Biochemist: The target is the regulator of nucleoside diphosphate kinase from Pseudomonas.

Target sequence: MRHAAPITVSTVDLPHLEQLLDELPEFGPIAEALDEELSRARVVPPEQIDSVVTMNSRVLCREADSGKEYQITLVYPRDAGEEGRVSVLAPAGSVLLGAHVGEILSWPVPGGKERRVELMSLETAVGRSDSHALSE

Starting nanobody, numbered sequentially: EVQLVESGGGLVQPGGSLRLSCAASDYISSFSRVGWYRQAPGKGREFVAAIRSKGITNYADSVKGRFTISRDNSKNTVYLQMNSLRAEDTAVYYCAARHRVSPQGLYWGQGTQVTVSS

Structural biologist: Every structure and outcome here, whether a gain, a loss or no change, is computed rather than measured.

Biochemist: How does the binder fare with R33I/R52S/I56T/L106I?

Structural biologist: It ranks lower than the start, which remains the running best. Binder R52, in CDR2, forms salt bridges with target E18, D22 and D35 and lies against L21 and F27. Binder R33, in CDR1, also pairs with target D35. Removing positive charge from this acidic patch probably hurts, though the design has no reliable pose to inspect.

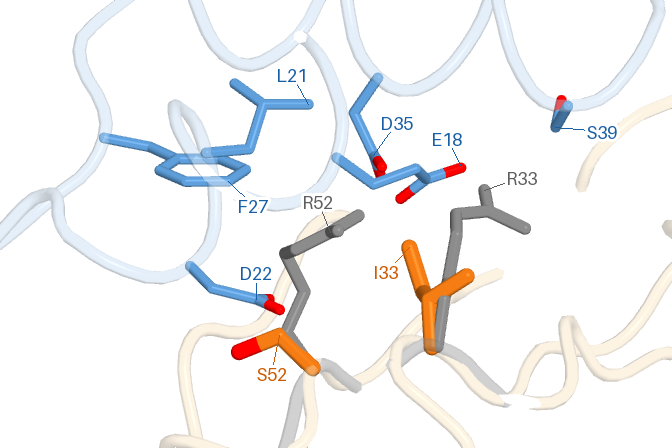
R33I/R52S on the earlier pose, with old side chains gray, new ones orange and target residues, including E18, D22 and D35, blue. Only one of the repeated predictions is pictured each time, with dashes for its possible hydrogen bonds; the text counts only contacts that most of the models share.

Biochemist: What about I56K/H99G?

Structural biologist: The pair is predicted to be deleterious. Binder I56 rests against target F27, while binder H99, in CDR3, has no stable contact. The new contacts are uncertain, but lysine may suit an aromatic neighbor less well than hydrophobic isoleucine does.

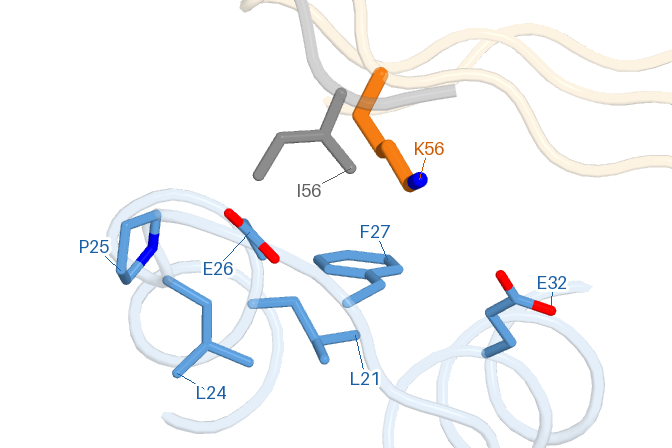
I56K near target L24, P25 and F27.

Biochemist: And S30R/H99G?

Structural biologist: It ranks higher and becomes the running best. Neither position steadily touches the target before or after, so direct contacts don't explain it. Elsewhere, binder N58 gains a hydrogen bond to the backbone of target E32, and binder K54 loses contact with target D22.

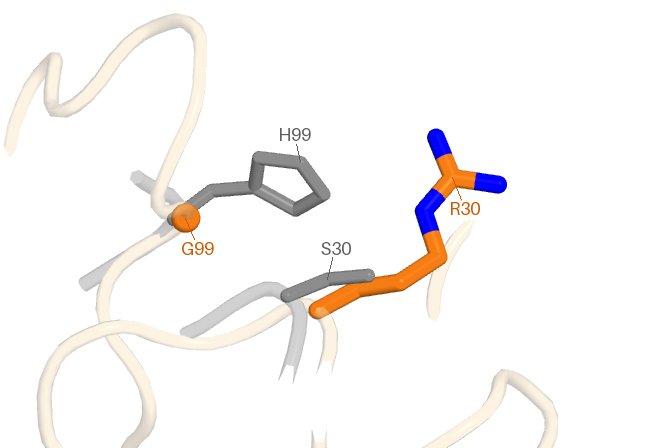
S30R/H99G, with no target residue near enough to draw.

Biochemist: On that background, what does R52P/P103L do?

Structural biologist: It ranks far lower. Proline cannot supply the salt bridges of binder R52 and may distort CDR2. Binder P103, which lies against target P15, is replaced too. With no dependable pose, I can't divide the blame.

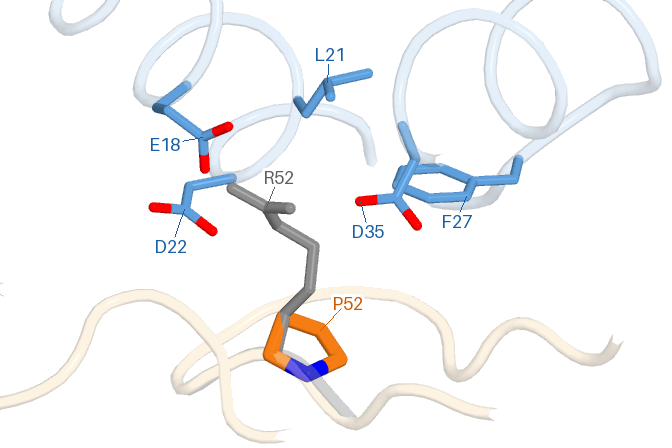
R52P on the earlier pose, with target E18, D22 and D35.

Biochemist: How about S53R/I56T/N58Y/Q104G?

Structural biologist: That design is far inferior by the score. Binder S53 and Q104 only graze the target, but N58 hydrogen-bonds to target D35 and the E32 backbone. The new pose is unclear; bulky tyrosine may break those bonds, and threonine offers target F27 less hydrophobic surface.

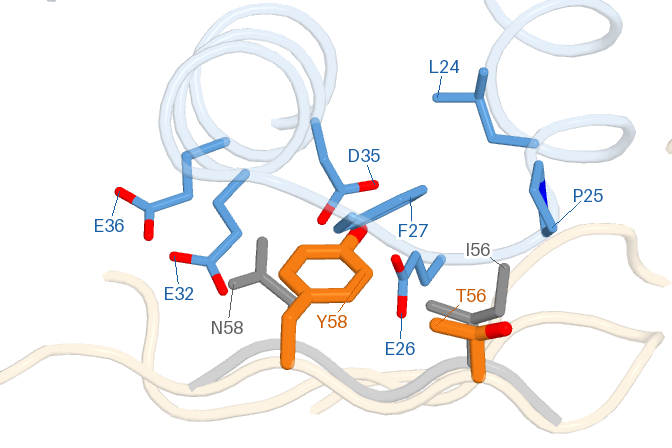
N58Y/I56T on the earlier pose, beside target F27, E32 and D35.

Biochemist: What happens with R98M/L106Y?

Structural biologist: It is predicted to be neutral, so the running best stays. Binder M98 keeps the arginine's packing against target L14 and E18, but loses the E18 salt bridge and a hydrogen bond to the L38 backbone. Binder residue 106 brushes target E18 instead of S39. The pose shifts, with binder R33 switching its salt bridge from target D35 to E18 and binder S32 bonding to target D22, which may compensate.

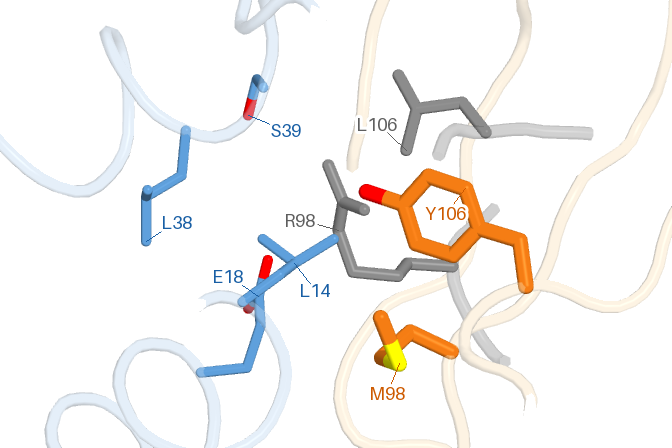
R98M/L106Y with target L14, E18, L38 and S39.

Biochemist: And R33G/R52K/Y59L/G105L?

Structural biologist: These edits are predicted to be strongly deleterious. Glycine removes binder R33's salt bridge to target D35. Lysine keeps the charge at binder position 52 but lacks arginine's broad, flat guanidinium group, which can engage several acids at once. That may matter, although no trustworthy pose emerges.

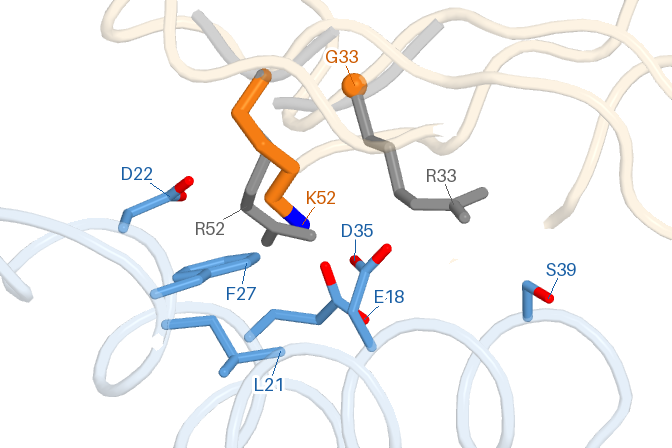
R52K/R33G on the earlier pose, facing target E18, D22 and D35.

Biochemist: Where does N58Q/Y59K rank?

Structural biologist: Far lower than the running best. Binder Y59 only skims target E36, whereas binder N58 bonds to target E32 and D35. Glutamine keeps the amide, but its extra length could misplace it. That is an inference, since the new arrangement is unresolved.

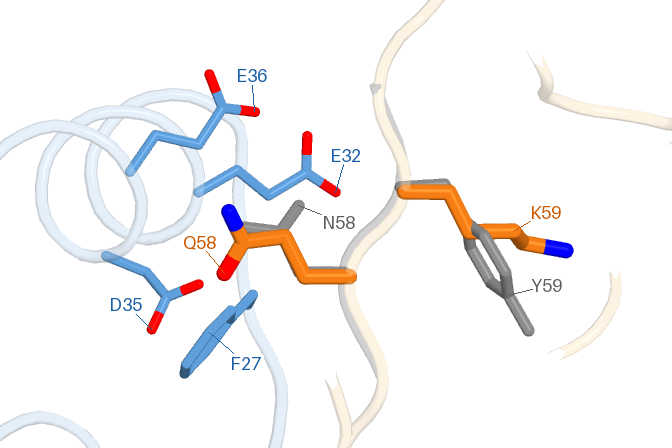
N58Q/Y59K on the earlier pose, near target E32, D35 and E36.

Biochemist: What of S32N/Y59V/G105R/L106S?

Structural biologist: By the score, it is markedly inferior. Binder S32 lightly touches target E18 and D22, and the other replaced residues make marginal contact at most. Those contacts don't account for the drop, and the variant can't be placed reliably.

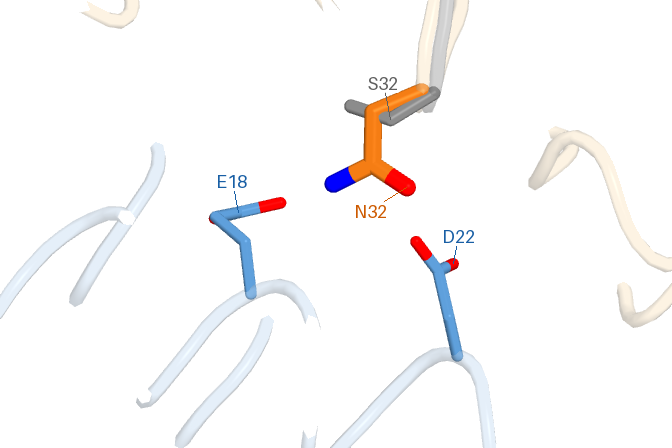
S32N on the earlier pose, with target E18 and D22.

Biochemist: How does S32G/R33N/S53Y/R100Y do?

Structural biologist: It ranks far higher and is the new running best. Binder residue 33 trades its salt bridge with target D35 for a hydrogen bond to target E18, while binder G32, Y53 and Y100 make no lasting contact. The pose shifts: binder framework residue F47 moves from target E36 onto S39 and R40, and binder Y37 now bonds to the backbone of target S39. Smaller CDR1 side chains may allow this seating, but no edit can be credited alone.

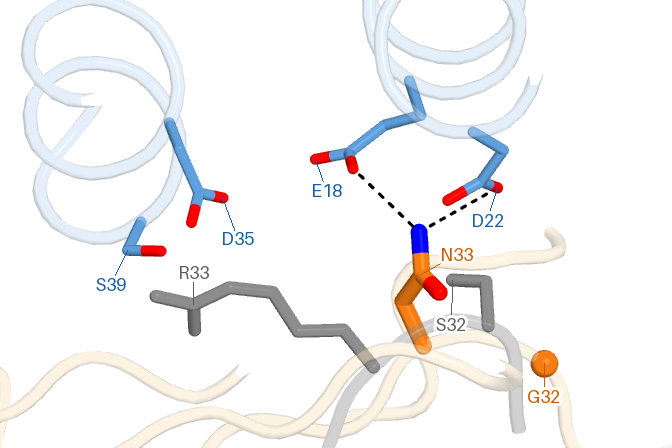
R33N/S32G with target E18, D22, D35 and S39.

Biochemist: From there, what does I28L/Y53S do?

Structural biologist: It is predicted to be beneficial, and both edits carry forward. Binder residue 28 has no steady contact either way, and the restored S53 just brushes target D22. Binder R98 gains packing against target E18, though the cause of the improvement is unclear. The reversion suggests that binder Y53 is not needed for the previous gain.

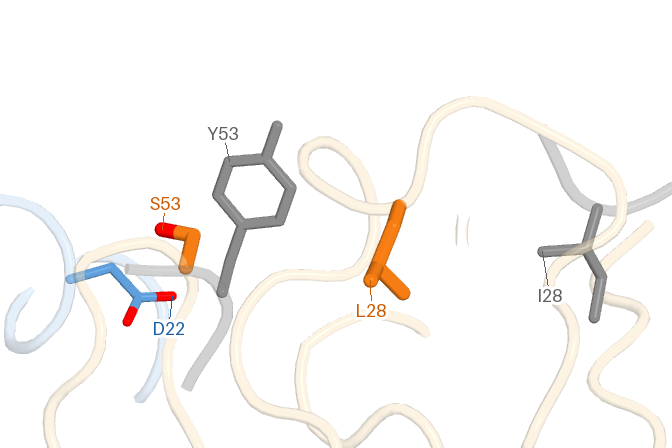
Y53S/I28L with target D22.

Biochemist: And K54H/I56R/G99S/S102G?

Structural biologist: This design ranks much lower. Binder K54's hydrogen bond to the backbone of target L24 gives way to histidine packing against target D22. Binder R56 still meets target F27, and the CDR3 edits alter only glancing contacts. Elsewhere, binder N33 and R52 lose hydrogen bonds to target E18, as does binder N58 to target S39. Those losses plausibly outweigh binder Y100's new packing against target Q19 and D22.

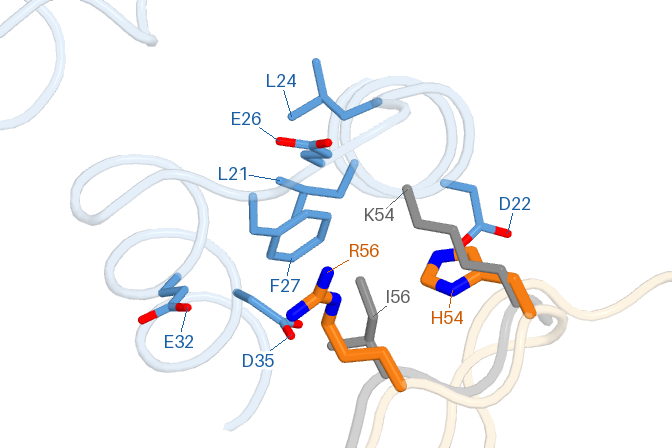
K54H/I56R near target D22, L24 and F27.

Biochemist: What comes of I56D/V101I?

Structural biologist: The prediction is strongly deleterious. Aspartate would put a negative charge beside target F27, on an already acidic surface. Binder V101 sits against target T11 and P15, where isoleucine might crowd. Without a credible pose, either could be responsible.

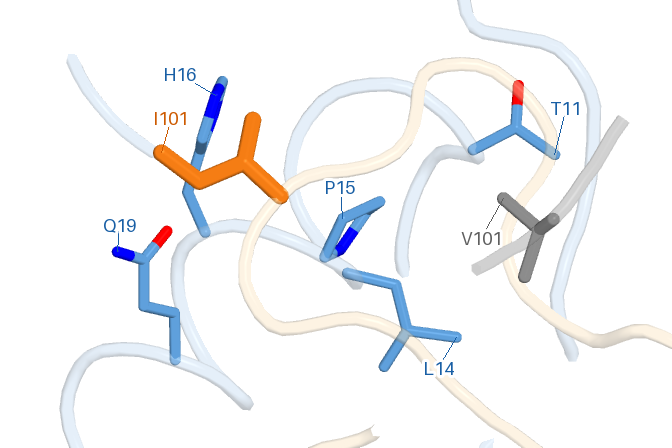
V101I on the earlier pose, beside target T11, L14 and P15.

Biochemist: What about R52L/P103Q?

Structural biologist: It is far inferior by the score. Leucine might preserve packing against target L21 and F27, but cannot pair with the acids. Binder P103 now hydrogen-bonds through its backbone to target T11, and glutamine may loosen that loop. The new contacts are undetermined.

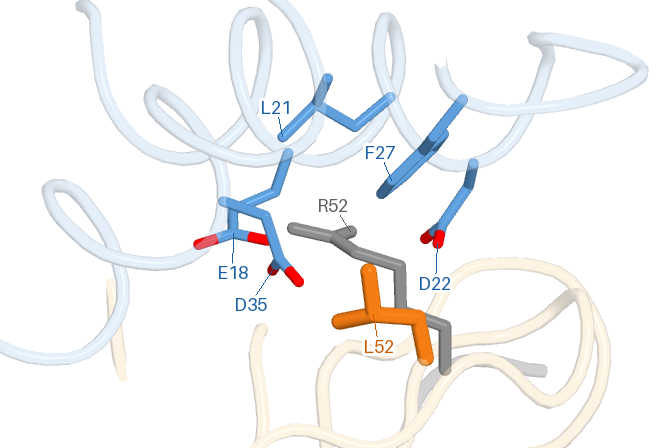
R52L on the earlier pose, among target E18, L21, D22, F27 and D35.

Biochemist: And G32L/P103S?

Structural biologist: That pair ranks far lower. Binder G32 lies just within reach of target D22, so leucine may not fit. Serine could keep the backbone bond to target T11, but lacks the proline rigidity that may position it. No firm pose is available to check either idea.

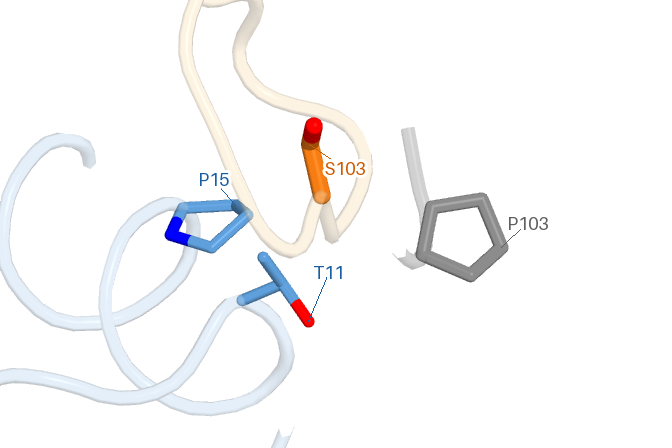
P103S on the earlier pose, with target T11 and P15.

Biochemist: How does N58S/R98Y compare?

Structural biologist: It is predicted to be highly deleterious. Binder N58 now rests on target E36 and bonds to S39, which a shorter serine may not reach. Tyrosine removes binder R98's salt bridge to target E18, but so does methionine in the earlier neutral design. Ring bulk, the changed background or N58S may therefore matter, though the pose is uncertain.

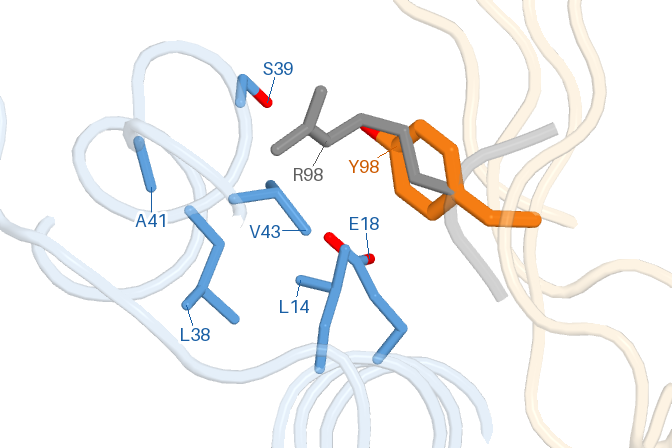
R98Y on the earlier pose, near target E18, L38 and S39.

Biochemist: What does R52Y/G99R give?

Structural biologist: A much lower rank. Tyrosine cannot reproduce binder R52's salt bridges, and arginine adds bulk where binder G99 grazes target P15 and E18. Both are plausible causes, with no convincing pose to separate them.

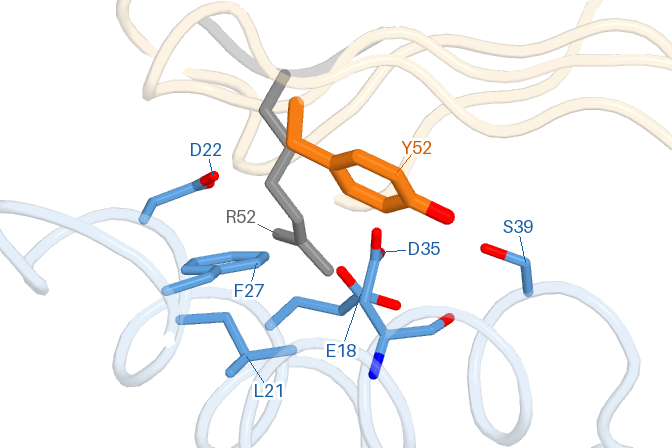
R52Y on the earlier pose, facing target E18, D22, F27 and D35.

Biochemist: Which design is best overall?

Structural biologist: The one carrying I28L/S30R/S32G/R33N/H99G/R100Y. It ranks far higher than the start, and its interface is predicted with confidence.

Final sequence: EVQLVESGGGLVQPGGSLRLSCAASDYLSRFGNVGWYRQAPGKGREFVAAIRSKGITNYADSVKGRFTISRDNSKNTVYLQMNSLRAEDTAVYYCAARGYVSPQGLYWGQGTQVTVSS

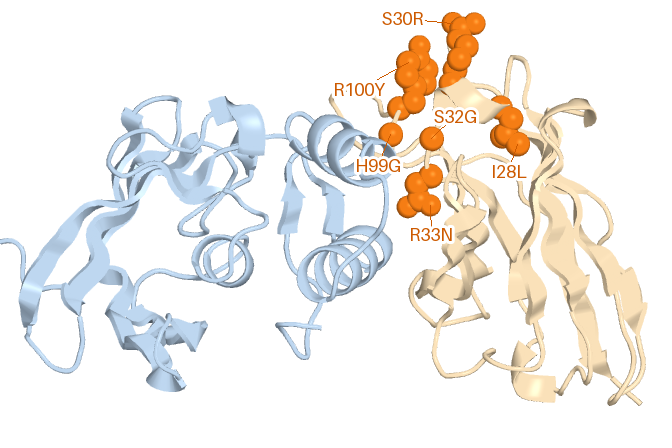
The final complex, with the target pale blue, the binder pale orange and side chains that differ from the start as orange spheres.

Biochemist: So what does this target want from a binder?

Structural biologist: The predictions favor arginine at binder position 52, pairing with target E18, D22 and D35 while packing against L21 and F27. Target E18 also takes a hydrogen bond from binder N33 and a salt bridge from binder R98, although methionine at 98 is tolerated in one earlier design.

Around that center, they favor hydrophobic binder side chains: I56 on target F27, V101 on target T11 and P15, L106 on target V43, and aromatic F47 on target S39 and R40. Binder Y37 and the short amide of N58 hydrogen-bond to target S39, and binder K54 to the backbone of target L24. The backbones of binder Y59 and P103 bond to target R40 and T11, respectively.

On the binder, the predictions disfavor replacing R52, even with lysine, putting polar or charged residues at 56, changing N58 or P103, and adding bulk at 32 or 99. Each of those edits comes with others, so these are recurring patterns rather than isolated effects.